Student: The target is a 3'-5' exonuclease from Zophobas morio: MSECRMRLRSSVTDEEKLEQIKQKKIKEEEKLNRPFIKYKGKIKYIRDFVECAIACDGLIKLADDAPDVLVVGFDIEWPFSFQTGSGKAALIQISPDLQSCILIQISDLKSLPKGLAVFLAHPKVRITGVNIKNDIRKLSRDFSGFDAERIIENCVDSGVLANKILPVQQRWSMAKLVGYLLKMDISKDNKVRMSKWHVSPLSKEQILYAATDAYASLLLYVTLKEREKSGENKLDP

The starting binder is a nanobody: QVQLQESGGGLVQAGGSLRLSCAASGSQFSLGLMGWYRQAPGKQREFVAISLVGAINYAGSVKGRFTISRDNAKNTVYLQMNSLEPEDTAVYYCNVAEKQNMYWGQGTQVTVSA

Modelled complex:
Amino acid sequence: MSECRMRLRSSVTDEEKLEQIKQKKIKEEEKLNRPFIKYKGKIKYIRDFVECAIACDGLIKLADDAPDVLVVGFDIEWPFSFQTGSGKAALIQISPDLQSCILIQISDLKSLPKGLAVFLAHPKVRITGVNIKNDIRKLSRDFSGFDAERIIENCVDSGVLANKILPVQQRWSMAKLVGYLLKMDISKDNKVRMSKWHVSPLSKEQILYAATDAYASLLLYVTLKEREKSGENKLDP
Amino acid sequence: QVQLQESGGGLVQAGGSLRLSCAASGSQFSLGLMGWYRQAPGKQREFVAISLVGAINYAGSVKGRFTISRDNAKNTVYLQMNSLEPEDTAVYYCNVAEKQNMYWGQGTQVTVSA
């Protein structure tokens, strides 16, 4: 193996070393003091089949009318119990823009309207989020009527996109992306995160948490695509 | 479609103050996310301040000296810059996320002389 066997230590003055340490401490303090993002836009919380069907028809119309593609922030929630493990997907969150979020309590529905599957598989739709393909696979295991392979073709994983665009490659979590791109934090409140998502109506805290995740997924996409357009002046990690 | 117009840049001596403005126009405008970034010659564009509804953050190098604020009635975001240092010399950009797009202003030059 031919390799530069040893990189000689750089000639860095004591002043340069001290400045590097100072800048590192400033960046670490910024990470510790990040405020939490909270979604403050419109939320439509849907527990009824007819209302769900109407909302899905509206989403399909948005996709049909899109000049190119419609990108939506997406997430799902499900209950977890130490006795029984993960339950069925209970909630779907869709942010079709940065000012609106649709929450569908699918645990309250005997069946899902066909329009939901049509929307997710729509040729002009892109579905973005962290580990988004795993969410689609779970939804397809828990409910019939989803063409998982087709829907996965519409997925834009936030971590994969970040690795394509950003100068730093790593295994991105939602929290890491929100911190890196937005200089904010996102809630990891275990009481809400591991709550009974199948028990409706959801609390205001659950609704805010779920909407914030879908909103953040879309916001990260918009931010990443803008950095891709700009090309060079990438933010310092 | 959102259009951004930045103003308030200029030349100032160290220790002085400037107030940058970013006026947003266009139908369906939202002030949900707005930010200020800067780029000094030969450096990467860097974060200065970001405002989401209910949340504000600053870069550590400007915290305590700079203040982001907004006037929803005028669709304008501000950056009040106090105790300016030569290291603050840069082109300052505002940005806004709206619907599915992010918009940037053209930038305004801030020059801080020693």

Where does it sit?

Tutor: Numbering each chain sequentially, without an antibody scheme, CDR2 lies against target P35, I37, K40 and L182 to M184. CDR3 meets target V71, the P96 to Q99 loop and the helix bearing V222. Every structure and effect on binding here is a computational judgment of a modelled interface, not a measurement. Each mutant builds on the template, the best design so far.

Student: What does N101L do in CDR3?

Tutor: N101 only grazes target V222. The edit is predicted to weaken binding, and the mutant has no reliable placement on the target. That faint contact doesn't explain the loss.

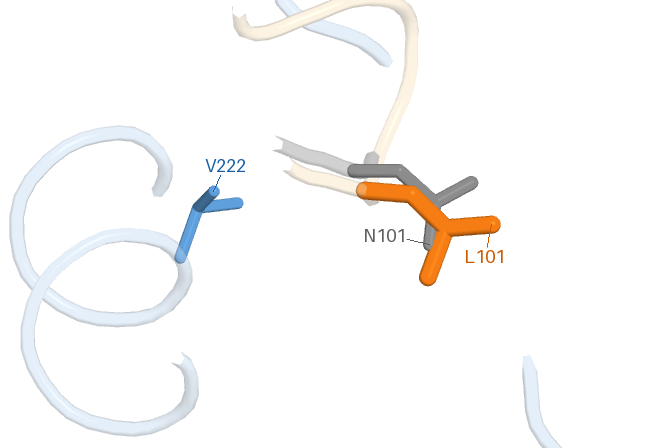
N101L beside target V222, with the old side chain gray, the new one orange and target residues blue. Only one of the repeated predictions is pictured each time, with dashes for its possible hydrogen bonds; a bond that most other predictions lack is treated as absent in the text.

Student: And Y58W in CDR2?

Tutor: Y58 just brushes target E30. Tryptophan is predicted to destabilize the complex. The binding arrangement becomes uncertain, so a poor fit of the larger ring is only a guess.

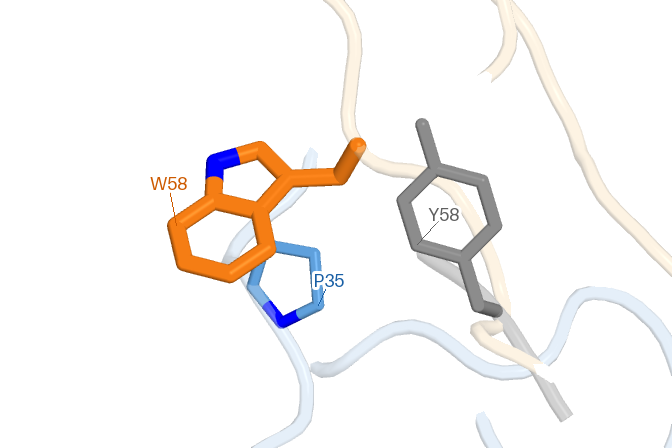
Y58W, overlaid on the template's pose, near target P35.

Student: What about I56T with E98H?

Tutor: I56 in CDR2 skims target P35 and M184, while E98 in CDR3 skims target L98 and Q99. The pair is predicted to strengthen binding and enters the template. Both new residues keep those marginal contacts, which leaves the gain unexplained, and neither edit can be credited alone.

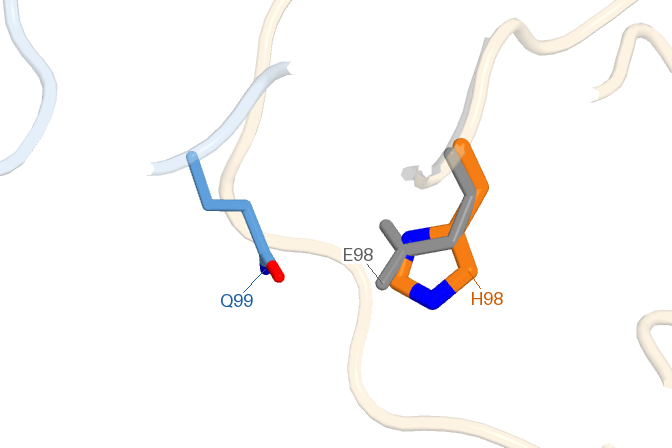
E98H beside target Q99.

Student: How does V53D fare?

Tutor: V53 in CDR2 rests against target K40. Aspartate is predicted to stabilize the complex and is kept. It still packs there, and adds a backbone hydrogen bond to target K40 and a hydrogen bond to target Y215. It probably benefits from polar partners that valine leaves unused.

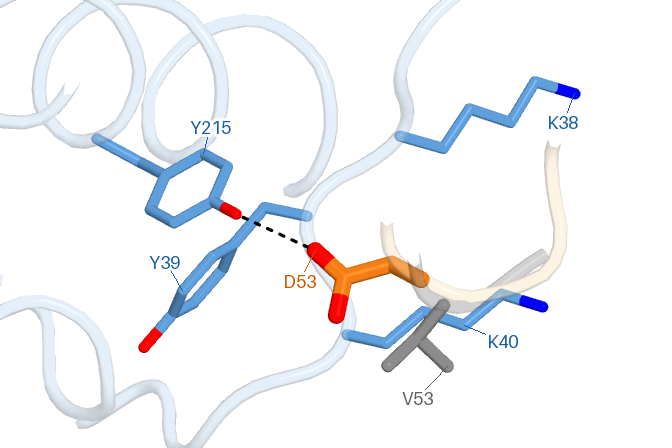
V53D with target K38, Y39, K40 and Y215.

Student: What happens with Q100T?

Tutor: Q100 in CDR3 hydrogen-bonds to the backbone of target V71 and P96. Predicted binding weakens, so glutamine stays. Threonine lies against target D97 instead, and binder M102 loses its packing with target V222. The shorter side chain probably cannot reach those backbone groups.

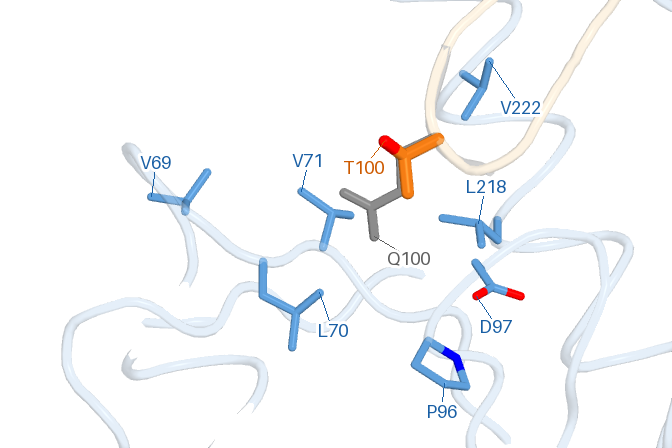
Q100T with target V71, P96, D97 and V222.

Student: And D53S together with Q100T?

Tutor: D53 bonds to target K40 and Y215, and Q100 to target V71 and P96. This mutant is predicted to destabilize the complex. S53 stays against target K40 and bonds to the target's K38 backbone, but lacks aspartate's bonds, while T100 again meets target D97. Q100T is unfavorable alone, so serine's part is unclear.

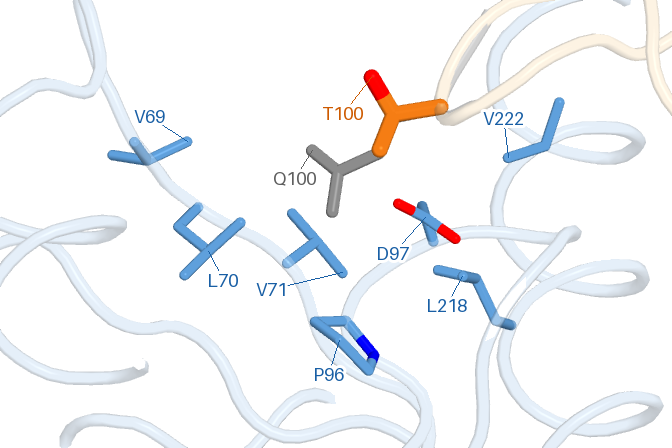
Q100T among target V71, P96 and D97.

Student: What does L52V do?

Tutor: L52 in CDR2 sits on a hydrophobic patch of target I37, M184 and L219. Valine is predicted to strengthen binding and joins the template. It keeps target I37 and M184 but gives up L219. Meanwhile binder L31 gains packing with target K40, binder D53 with target Y215, and binder H98 bonds to target Q99. A shorter side chain may let the surrounding loops settle closer.

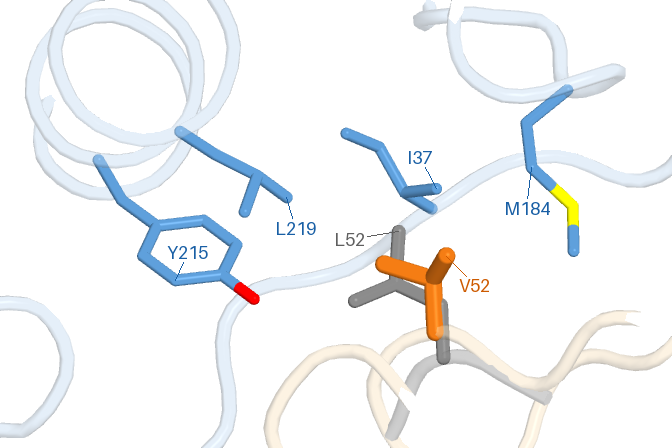
L52V with target I37, M184, Y215 and L219.

Student: How about D53S with K99L?

Tutor: D53 packs against and bonds to target K40 and Y215. K99 in CDR3 lies on target D97 and pairs backbone to backbone with target L98. Predicted binding is about the same, and the template stands. S53 keeps the hydrogen bonds without the packing. L99 keeps lysine's contacts and adds target Q99, which loses its bond to binder H98. The retained bonds may suffice, or the edits may offset each other.

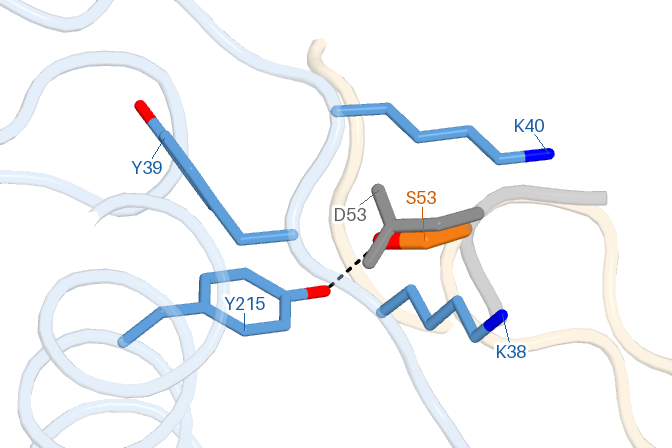
D53S with target K38, Y39, K40 and Y215.

Student: And N57W?

Tutor: N57 in CDR2 nestles against target P35 and K183, hydrogen-bonding to the latter's backbone. The edit is predicted to weaken binding greatly, and no dependable model of the complex emerges. A bulky indole probably cannot fit and bond where the small amide does.

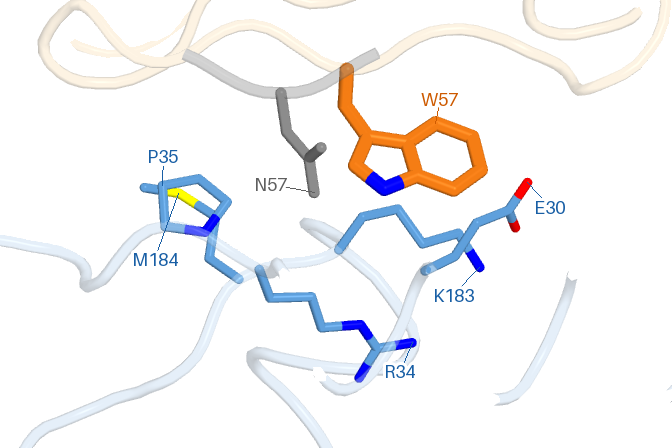
N57W with target P35, K183 and M184.

Student: What about H98L?

Tutor: H98 hydrogen-bonds to target Q99. Leucine leaves predicted stability essentially unchanged, so histidine stays. The new side chain only brushes target L98 and Q99, suggesting that the bond contributes little.

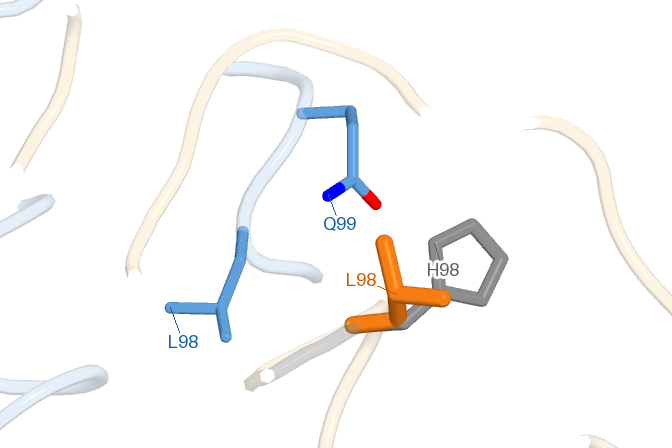
H98L beside target L98 and Q99.

Student: K99E reverses a charge. What follows?

Tutor: K99 touches target D97 and shares a backbone bond with target L98. The edit is predicted to be roughly neutral and is not adopted. Glutamate loses the packing, keeps that bond and adds a backbone bond to target Q99, while binder E46 no longer sits near the like-charged target D236. The main chain seems to matter more here than the charge.

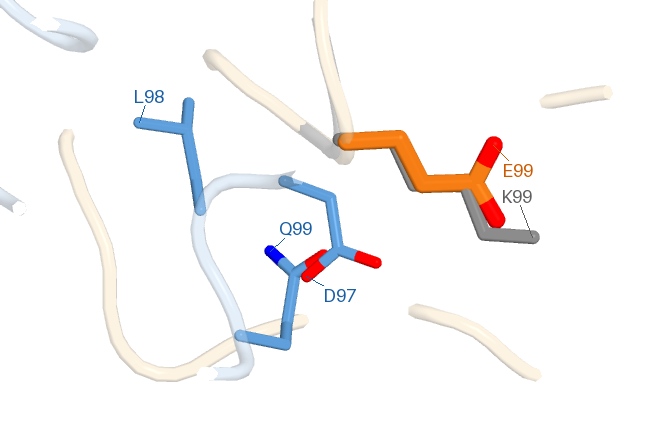
K99E with target D97, L98 and Q99.

Student: How does D53W fare?

Tutor: D53 engages target K40 and Y215 through packing and hydrogen bonds. Tryptophan is predicted to stabilize the complex, and this mutant becomes the template. W53 spreads across target Y39, K40, G41 and Y215, still bonding to Y215. Binder V52 also gains target Y215, though binder L31 loses target K40 and binder H98 its bond to target Q99. The broad ring probably covers enough surface to outweigh those losses.

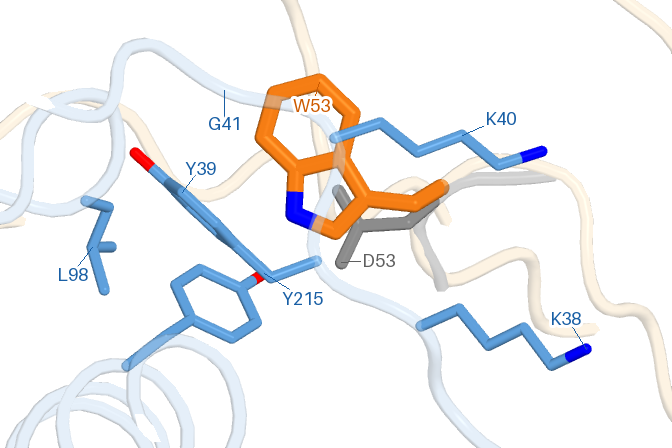
D53W with target Y39, K40, G41 and Y215.

Student: And I50V?

Tutor: I50 in CDR2 leans on target L182. Little change in binding is predicted, and isoleucine remains. Valine hardly reaches target L182 to M184, so close packing here appears dispensable.

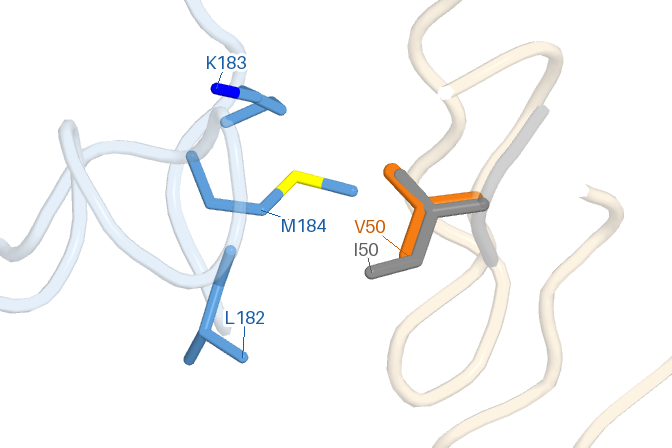
I50V beside target L182, K183 and M184.

Student: What does W53N do?

Tutor: W53 covers target Y39 to G41 and Y215. Asparagine is predicted to weaken binding, so tryptophan stays. N53 hydrogen-bonds with target K38, K40 and Y215, but packs only against K40. Extra polar bonds apparently don't replace the ring's coverage.

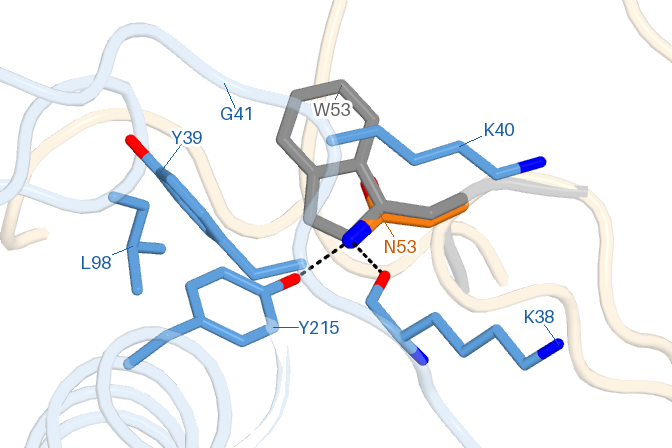
W53N with target K38, Y39, K40, G41 and Y215.

Student: What about V52I?

Tutor: V52 contacts target I37, M184 and Y215. The complex is predicted to be about as stable, and valine is retained. Isoleucine additionally reaches target L182 and L219, with no clear benefit. Both residues branch at the beta carbon, unlike leucine, so shape may matter more than size.

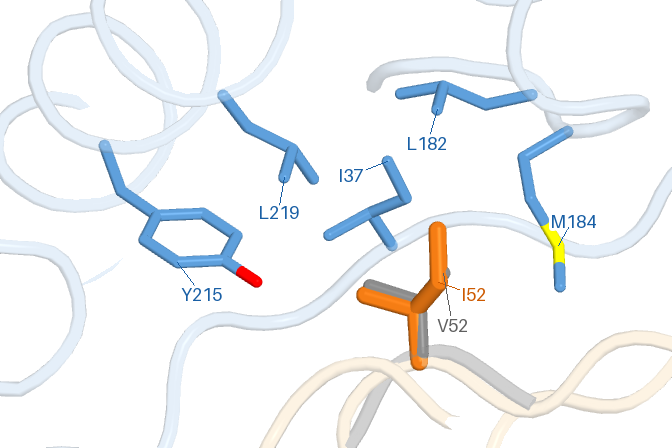
V52I with target I37, L182, M184, Y215 and L219.

Student: And V52A with N57Y?

Tutor: V52 rests on target I37, M184 and Y215, and N57 on target P35 and K183. Together the edits are predicted to destabilize the complex severely, leaving no trustworthy placement. Alanine may underfill the patch while tyrosine crowds its neighbors, echoing N57W, but their effects can't be separated.

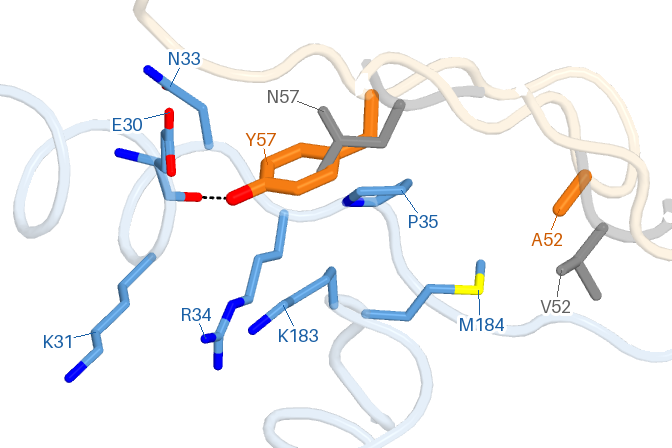
N57Y and V52A with target R34, P35, K183 and M184.

Student: What happens with A97W and H98Y?

Tutor: Both CDR3 positions lightly touch target L98 and Q99, and A97 also grazes target L219. Binding is predicted to weaken sharply, and the nanobody's position is unresolved. Tryptophan may lack room between the target's loop and helix, though neither edit is isolated.

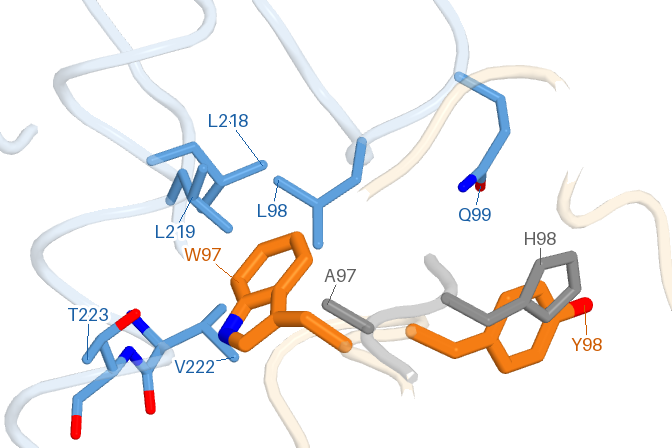
A97W and H98Y, overlaid on the template's pose, near target L98, Q99 and L219.

Student: Which design comes out best?

Tutor: The template carrying L52V, V53W, I56T and E98H, which is predicted to bind far better than the start and has a confidently modelled interface: QVQLQESGGGLVQAGGSLRLSCAASGSQFSLGLMGWYRQAPGKQREFVAISVWGATNYAGSVKGRFTISRDNAKNTVYLQMNSLEPEDTAVYYCNVAHKQNMYWGQGTQVTVSA

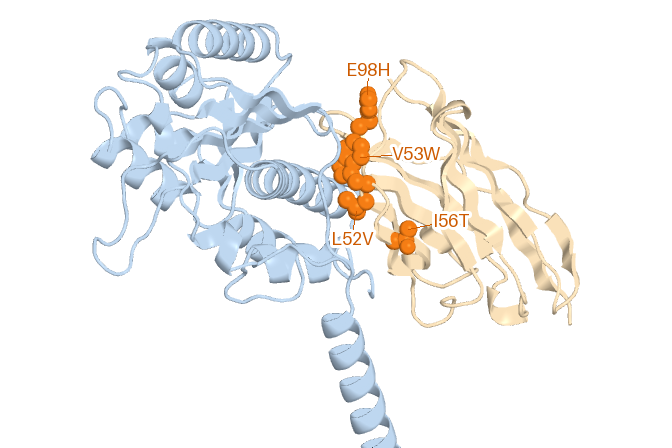
The whole complex, with the target pale blue, the binder pale orange and side chains differing from the start as orange spheres.

Student: So what does this target want from a binder?

Tutor: In CDR2, the predictions favor tryptophan at 53, covering target Y39 to G41 and bonding to Y215, and a beta-branched hydrophobic residue at 52 against target I37 and M184. They also favor amides that reach the target's backbone: binder N57 for target K183, and binder Q100 for target V71 and P96. Binder L33, F47, M102 and W104 add modelled packing, though no mutant probes them.

Binder positions 50, 98 and 99 tolerate some variation, with every residue tried at 99 keeping its backbone bond. The predictions argue against shortening binder Q100, placing large aromatics at 57, and making N101L, Y58W or the paired A97W and H98Y.